# Tuning a nanobody against an ATP-dependent DNA helicase

The target is an ATP-dependent DNA helicase, or possibly one domain of it: MAAFKTFLVETMIDNFMAKISSCQTIDGLEELEKYYDKRVKEVELKSSDDIAIRDALAGKRSEFEGDDEEQEEEF

The starting binder is a nanobody (VHH) of 117 residues: QLQLVESGGGLVQAGGSLRLSCTASGSTDFMGWFRQGPGKEREFVAVIDTDLGGTYYVDSVKGRFTISRDNAKNTLYLQMNSLKSEDTAVYYCAAIGLSGGTIYVYWGKGTRVTVSS

Backbone model:
Amino acid sequence: MAAFKTFLVETMIDNFMAKISSCQTIDGLEELEKYYDKRVKEVELKSSDDIAIRDALAGKRSEFEGDDEEQEEEF
Amino acid sequence: QLQLVESGGGLVQAGGSLRLSCTASGSTDFMGWFRQGPGKEREFVAVIDTDLGGTYYVDSVKGRFTISRDNAKNTLYLQMNSLKSEDTAVYYCAAIGLSGGTIYVYWGKGTRVTVSS
């Protein structure tokens, strides 16, 4: 089971990275973020994998929100 | 209690096709098919991520087998085409969960597939 767990985690990471890369909407991105927050609690990721995934999510979010300067405060 | 009921196994000539079905009483993070051939250990065949829909196959079945899932019926399928004698095995539906860093697998009873030359 340990070897199969490693296989599933690696497969999940590959599929998830592909989903991030192909994501076309902010709503889709938010669903991917929710999925990752759930899954990261359920698996032991290498630090490098976690960093790569979080960077990919943040980068995709930046694409949808643009490269604007810091947003002004809203109350 | 997660329950899995397989169907669709049988005897088929090489080059033929079969479609396996598995009805599940619930959902897990992944669902898939494993098989156990005569004198062999149970081996992975195909898996689908039930949230994202991503699929993965063992190399020996790529291009011949297709895993899919009907969410409305909570049913997992394995379409097996271009069957070969080495595909002869008992095929098991599996529901696969991850919790607390541990993998849990719920197995069906299996359905026999025999591929004759």

The site is mostly helical. One stretch of the target presents hydrophobic Phe4, Phe7, Leu8, Met12 and Phe16 among polar neighbours, and another contributes Tyr35, Arg39, Glu42 and Val43. Numbering is sequential along each chain and follows no antibody scheme.

The structures here are computed, so read every effect on binding as a prediction. All substitutions are in the binder, and each mutant is built from and compared with the baseline, the best design so far.

## The helix face at target Leu8 and Met12

What does Phe30→Ile do? The modelled interface deteriorates. The binder's Phe30 rests against target Leu8 and Met12, whereas the mutant cannot be placed with confidence. A shorter, branched side chain may cover this patch less well than a ring.

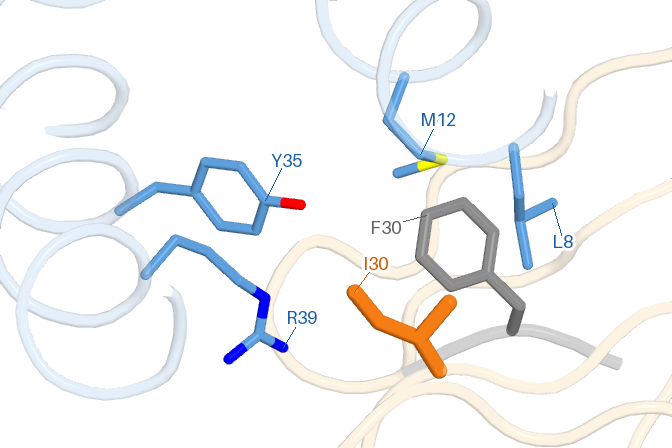
Phe30→Ile near target Leu8, Met12, Tyr35 and Arg39, with the old side chain gray, the new one orange and target residues blue. Only one of the repeated predictions is pictured each time, with dashes for its possible hydrogen bonds; the text goes by what most predictions agree on, which may be fewer bonds.

How about Phe30→Tyr + Ser99→Arg + Ile103→Leu? The modelled interface improves, and all three enter the baseline. Tyr30 keeps a ring against target Leu8 and adds hydrogen bonds to that residue's backbone and to target Arg39. Arg99, like the serine, only grazes target Glu42, and Leu103 sits more loosely than the isoleucine did. Elsewhere, binder Leu98 meets target Lys5, and binder Gly100 bonds backbone to backbone with target Glu42. Tyrosine is a plausible source of the gain, but this mutant does not isolate it.

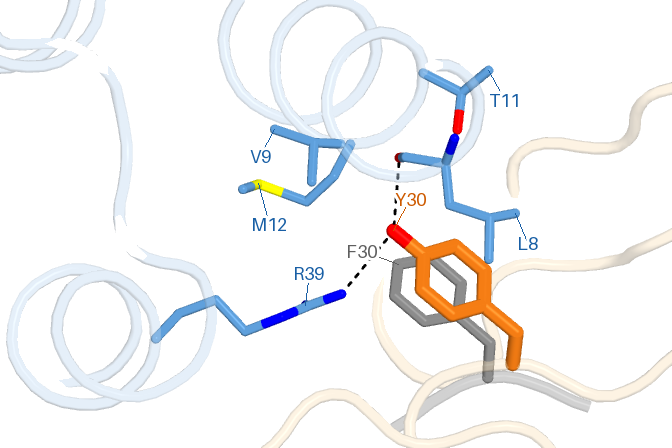
Phe30→Tyr beside target Leu8, Met12 and Arg39.

## Around target Asn15 and Phe16

What follows from Gly53→Gln + Tyr56→His + Leu98→Ser? The modelled interface deteriorates sharply. In the baseline, Gly53 brushes target Asn15, Tyr56 lies against target Phe7 and Thr11, and Leu98 leans on target Lys5. Shrinking the latter two side chains could cost packing, but the mutant has no reliable pose in which to check.

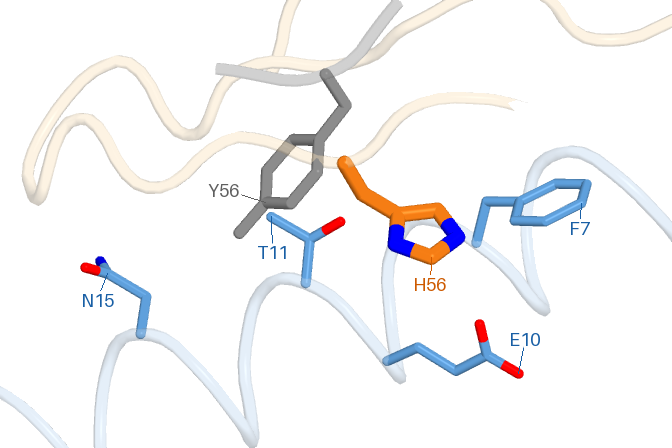
Tyr56→His with target Phe7, Glu10, Thr11 and Asn15.

Does swapping isomers, Leu52→Ile, matter? It does, and the modelled interface deteriorates. Leu52 nestles among target Asn15, Phe16 and Tyr35, while the mutant's placement is uncertain. Isoleucine is similarly hydrophobic but branches nearer the backbone, so shape probably counts here.

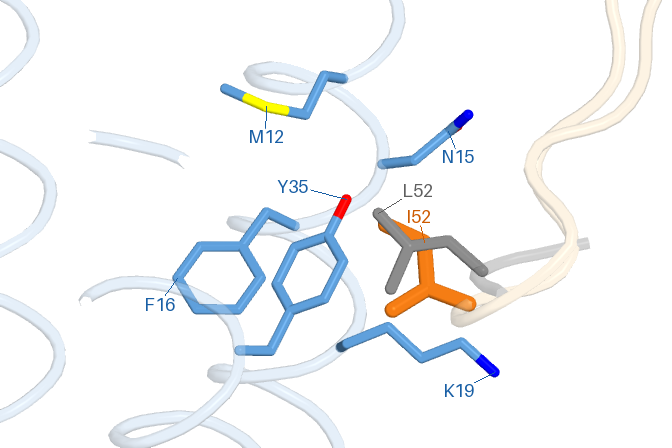
Leu52→Ile among target Asn15, Phe16, Lys19 and Tyr35.

## Between target Lys5 and Val43

What happens with Leu98→Asp? The modelled interface deteriorates badly. Leu98 lies against target Lys5, and although aspartate could in principle pair with lysine, no dependable pose emerges. The likely trouble is losing nonpolar surface while bringing a negative charge near target Glu42.

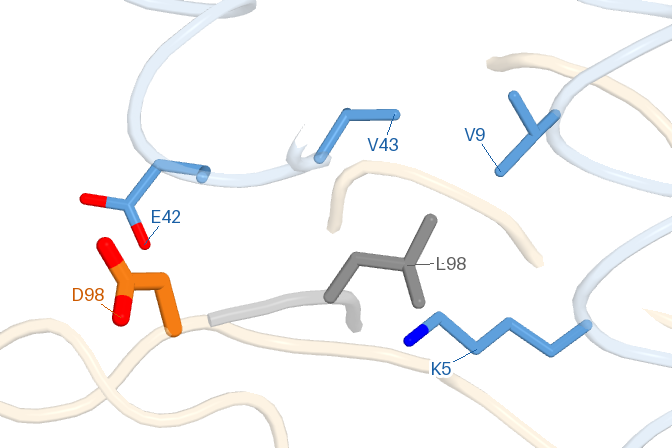
Leu98→Asp, laid onto the earlier design's pose, with target Lys5, Val9, Glu42 and Val43.

And with Leu98→Phe? The modelled interface improves greatly, making this the baseline. Where leucine packed only against target Lys5, the ring also reaches target Leu8, Val9, Glu42 and Val43. It appears to fill a largely nonpolar space between the two helical stretches. Binder Asp29 gains a salt bridge to target Lys38, while binder Tyr30 loses its bond to target Arg39 and binder Leu52 leaves target Tyr35.

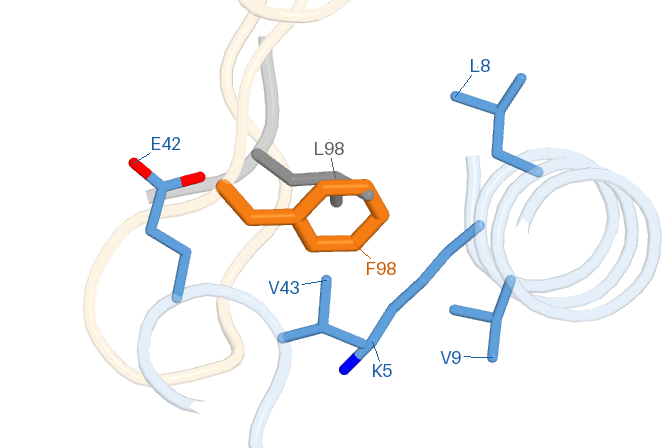
Leu98→Phe with target Lys5, Leu8, Val9, Glu42 and Val43.

## The middle of the site, from target Leu8 to Asn15

What is the effect of Tyr30→Phe? The result is a large deterioration of the modelled interface. Phe30 contacts target Leu8, Met12 and Arg39, but without a hydroxyl it cannot hydrogen-bond to the Leu8 backbone. Binder Leu52 also shifts from target Asn15 and Lys19 to Tyr35, which gains a hydrogen bond from binder Asp49. The new contacts apparently do not repay the losses.

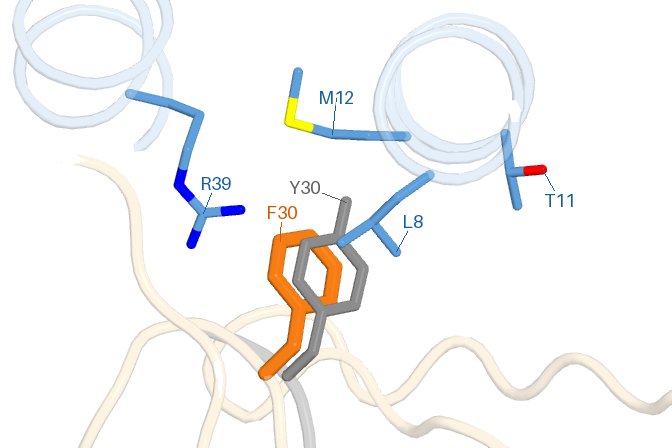
Tyr30→Phe beside target Leu8, Thr11, Met12 and Arg39.

How does Tyr30→Ile + Leu52→Tyr + Ile96→His fare? The modelled interface deteriorates steeply. The substitutions remove the hydroxyl that bonds to target Leu8, enlarge the side chain beside target Asn15, Phe16 and Lys19, and put a polar ring where isoleucine met target Phe4. With no trustworthy pose, any of them could be responsible.

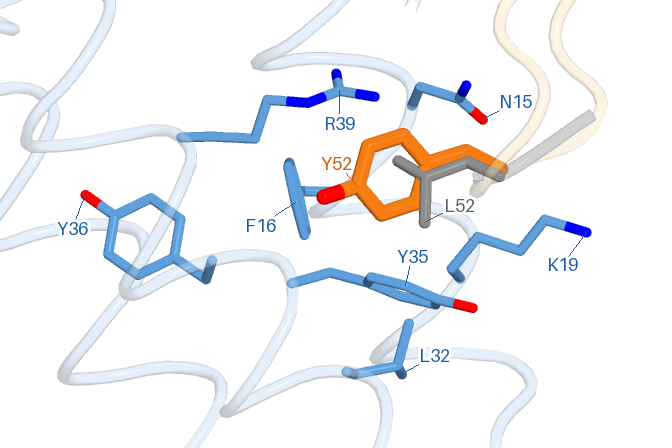
Leu52→Tyr, laid onto the earlier design's pose, near target Asn15, Phe16, Lys19 and Tyr35.

What comes of Asp49→Leu? This time the modelled interface improves, and Leu49 is carried forward. Asp49 formed a salt bridge with target Arg39, whereas leucine settles against target Thr11 and Asn15. Binder Asp29 and Tyr30 now reach target Met12, and binder Leu52 regains target Tyr35, although binder Asp29 and Asp51 lose salt bridges to target Lys38 and Arg39, respectively. Burying a charge means stripping away its water, which may be why nonpolar packing serves better here.

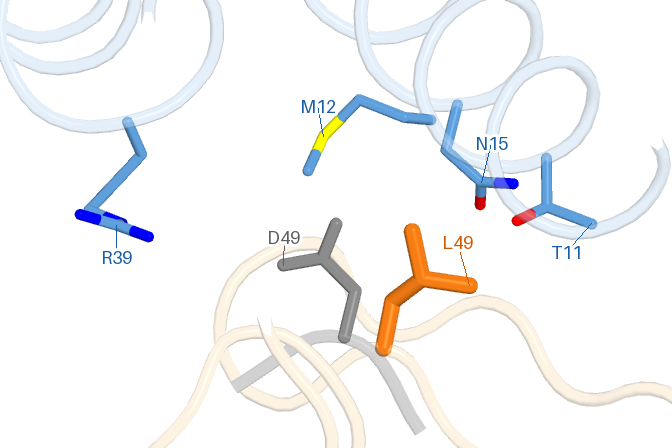
Asp49→Leu with target Thr11, Met12, Asn15 and Arg39.

## The binder's CDR3 loop and target Glu42

Where does Tyr30→Leu + Phe98→Leu + Arg99→Ser lead? The modelled interface deteriorates severely. Leu30 has no stable contact in place of tyrosine's hold on target Leu8 and Met12. Leu98 keeps target Glu42 and Val43 but gives up Lys5, Leu8 and Val9, and Ser99 loses a faint touch on target Glu42. Removing both rings is the likeliest cause, given the earlier single substitutions.

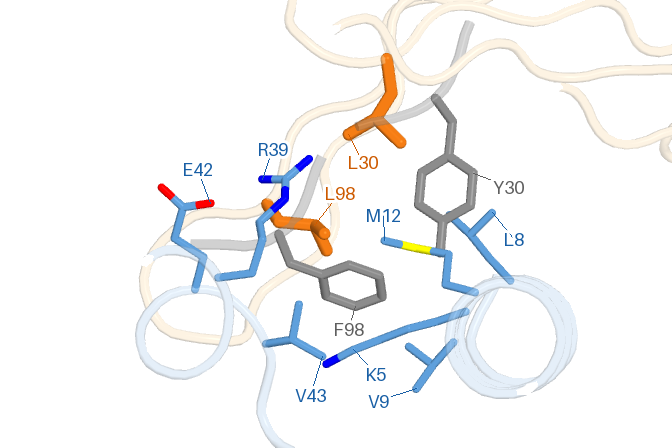
Phe98→Leu and Tyr30→Leu with target Lys5, Leu8, Met12, Glu42 and Val43.

What about Thr102→Asn? Here the modelled interface deteriorates greatly. Thr102 has no lasting contact with the target, and asparagine only brushes target Lys5. The contacts do not explain so large an effect.

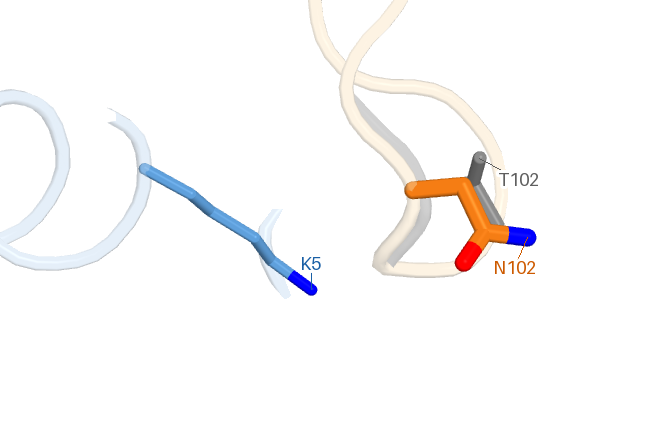
Thr102→Asn near target Lys5.

How is Gly97→Leu received? The modelled interface deteriorates. Gly97 makes no steady contact, and leucine scarcely reaches target Arg39. Binder Ile96 gains packing on target Leu8, but binder Gly100 loses its bond to the backbone of target Glu42. The added side chain may nudge the loop out of register.

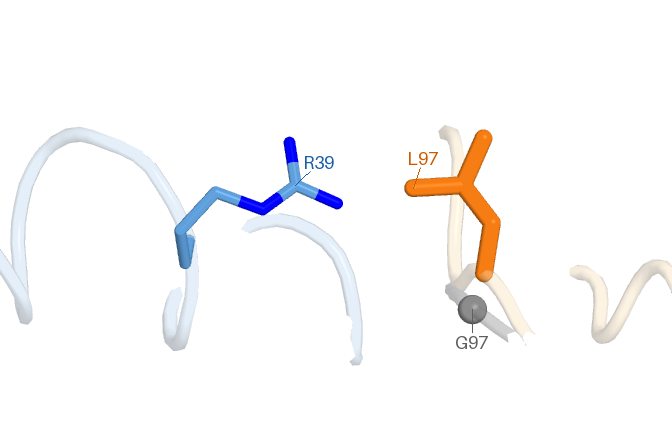
Gly97→Leu near target Arg39.

What does Asp51→Val + Gly100→Arg + Val105→Ile bring? The modelled interface is essentially unchanged, so the baseline stays. Val51 still lies against target Tyr35, though without aspartate's hydrogen bond, and Ile105 firms up a light contact with target Met1. Arg100 retains glycine's hydrogen bonds to target Glu42, which use the binder's backbone and so can survive a change of side chain.

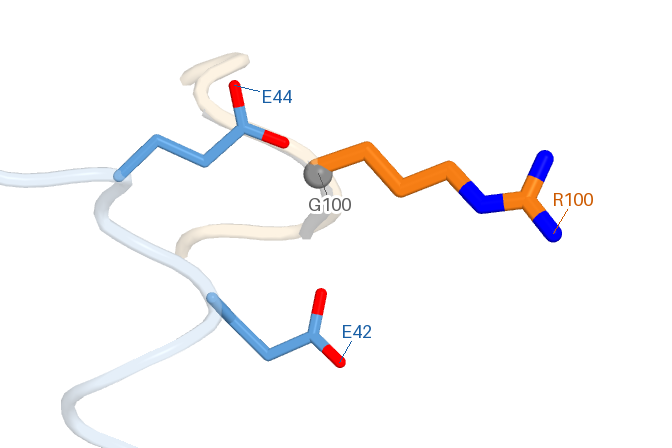
Gly100→Arg with target Glu42 and Glu44.

## The flanks at target Thr11, Tyr35 and Glu44

How does Leu49→Val + Tyr56→His + Gly101→Val turn out? The modelled interface deteriorates heavily. Binder Leu49 and Tyr56 together cover target Phe7, Thr11 and Asn15, while the backbone of binder Gly101 bonds to target Lys5 and Glu42. The mutant finds no convincing placement. Shorter reach at the first two positions or crowding at the third could each contribute.

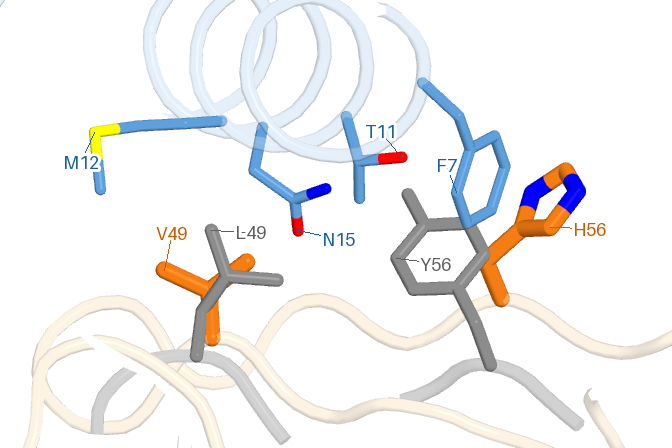
Leu49→Val and Tyr56→His with target Phe7, Thr11, Met12 and Asn15.

What does Asp51→Val do alone? The modelled interface holds about level, and the baseline keeps aspartate. Valine again preserves the packing against target Tyr35 while dropping the hydrogen bond, suggesting that this bond adds little on balance.

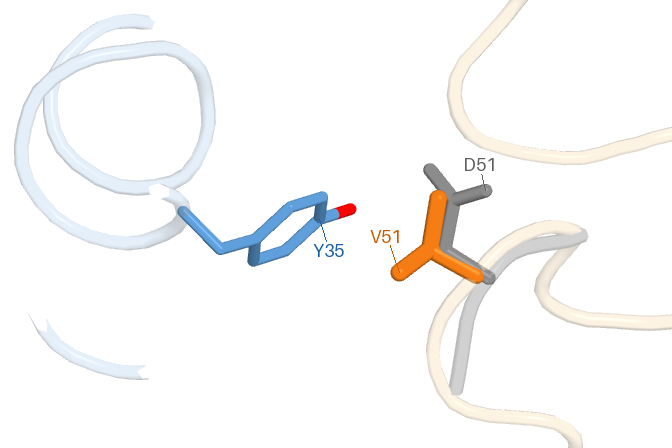
Asp51→Val beside target Tyr35.

And Gly101→Glu? A large deterioration of the modelled interface follows. Glu101 keeps the backbone bond to target Lys5, loses the one to target Glu42, and presses against the similarly charged target Glu44. Binder Phe98 and Gly100 also give up contacts with target Glu42. Charge repulsion and the loss of glycine's backbone freedom are both plausible causes.

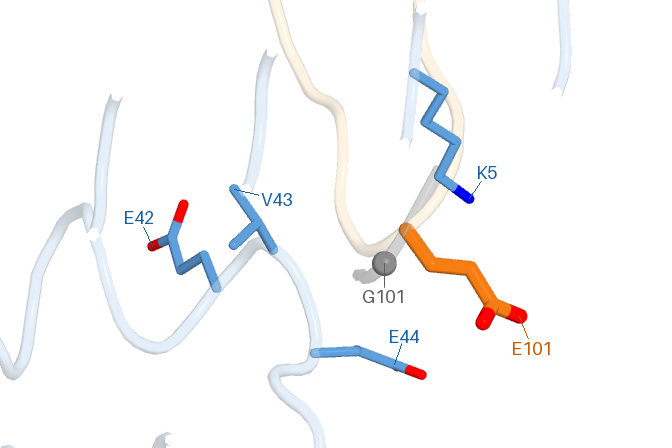
Gly101→Glu with target Lys5, Glu42, Val43 and Glu44.

## Along the helix from target Lys5 to Lys19

What results from Tyr30→Phe + Arg99→Tyr + Leu103→His? The modelled interface deteriorates sharply. In the baseline, Tyr30 bonds to target Leu8, Arg99 skims target Glu42, and Leu103 rests on target Lys5 and Leu8. The mutant's pose is too uncertain to read. Losing the hydroxyl was costly before, and histidine may suit the nonpolar contact poorly, but their shares cannot be separated.

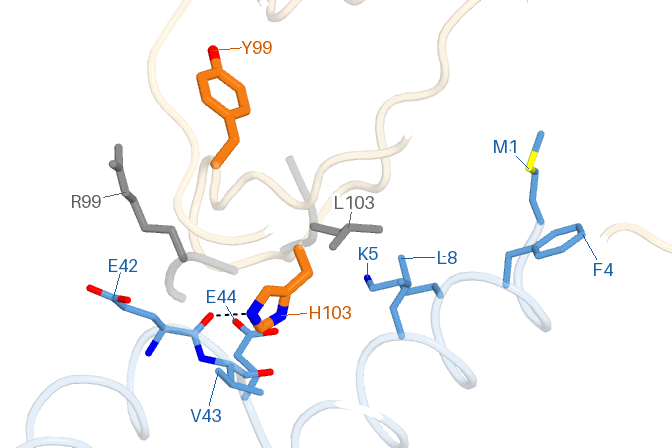
Leu103→His and Arg99→Tyr with target Phe4, Lys5, Leu8 and Glu42.

How about Asp51→Val + Leu52→Phe + Gly100→Arg? The modelled interface deteriorates by a wide margin. Val51 stays on target Tyr35, Phe52 trades target Asn15 for Lys19 and Leu32, and Arg100 loses the backbone bonds to target Glu42. Binder Gly54 and Tyr56 lose hydrogen bonds to target Asn15, and binder Leu49 leaves target Thr11. Because Val51 and Arg100 were tolerated earlier, suspicion falls on the bulkier Phe52, though it is not tested alone.

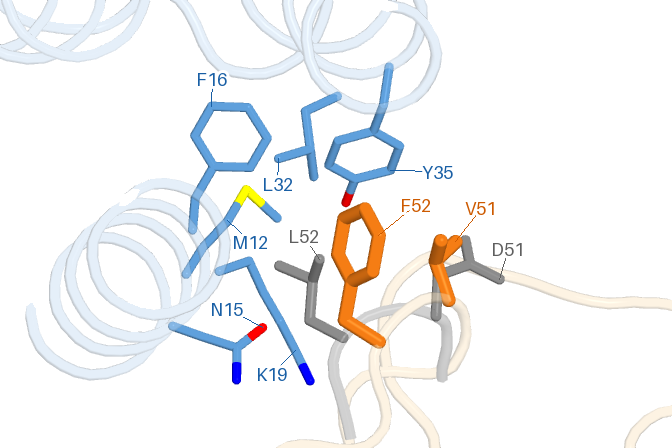
Leu52→Phe and Asp51→Val with target Asn15, Phe16, Lys19, Leu32 and Tyr35.

What does Tyr30→Phe do now that binder Leu49 is present? Once more the modelled interface deteriorates greatly. Both rings lie against target Leu8 and Met12, so the evident difference is the hydrogen bond to the Leu8 backbone. This is the cleanest sign that the hydroxyl matters.

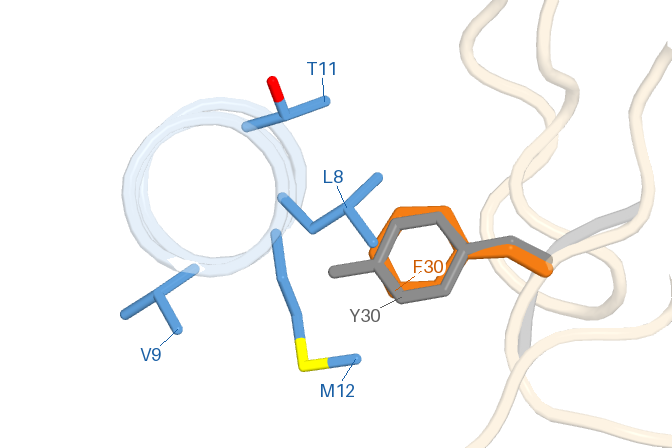
Tyr30→Phe with target Leu8, Val9, Thr11 and Met12.

## The whole interface

The best design carries Phe30→Tyr + Asp49→Leu + Leu98→Phe + Ser99→Arg + Ile103→Leu. Its modelled interface is greatly improved over the start and is predicted with confidence.

Its sequence is: QLQLVESGGGLVQAGGSLRLSCTASGSTDYMGWFRQGPGKEREFVAVILTDLGGTYYVDSVKGRFTISRDNAKNTLYLQMNSLKSEDTAVYYCAAIGFRGGTLYVYWGKGTRVTVSS

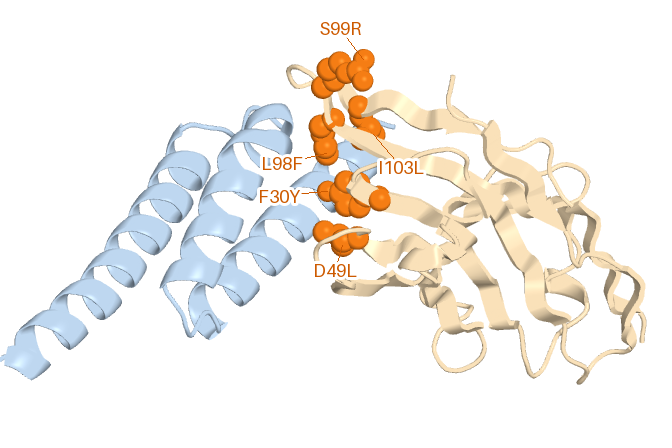
The final complex, with the target pale blue, the binder pale orange and the side chains that differ from the start as orange spheres.

The predictions favor two aromatic anchors on the binder. Position 30 does best with tyrosine, whose ring covers target Leu8 and Met12 while its hydroxyl bonds to the target backbone. Position 98 does best with phenylalanine, which spans from target Lys5, Leu8 and Val9 to Glu42 and Val43. Each outperforms the alternatives tried as single substitutions.

Around these anchors, the models favor leucine over aspartate at binder position 49, facing target Thr11 and Asn15, and leucine at 52, facing target Asn15, Phe16 and Tyr35. Glycine at binder position 101 goes with backbone pairing to target Glu42. Binder Tyr56 and Leu103 add packing, and binder Phe34, Phe44 and Ile96 surround target Phe4, though none of these is tested individually. Binder position 51 accepts either aspartate or valine.

The predictions argue against removing the binder's Tyr30 hydroxyl, placing acidic side chains at 98 or 101 near the target's glutamates, and branching position 52 close to the backbone. They also favor keeping binder Gly97 and Thr102, where the substitutions tried are costly even though neither original residue steadily touches the target.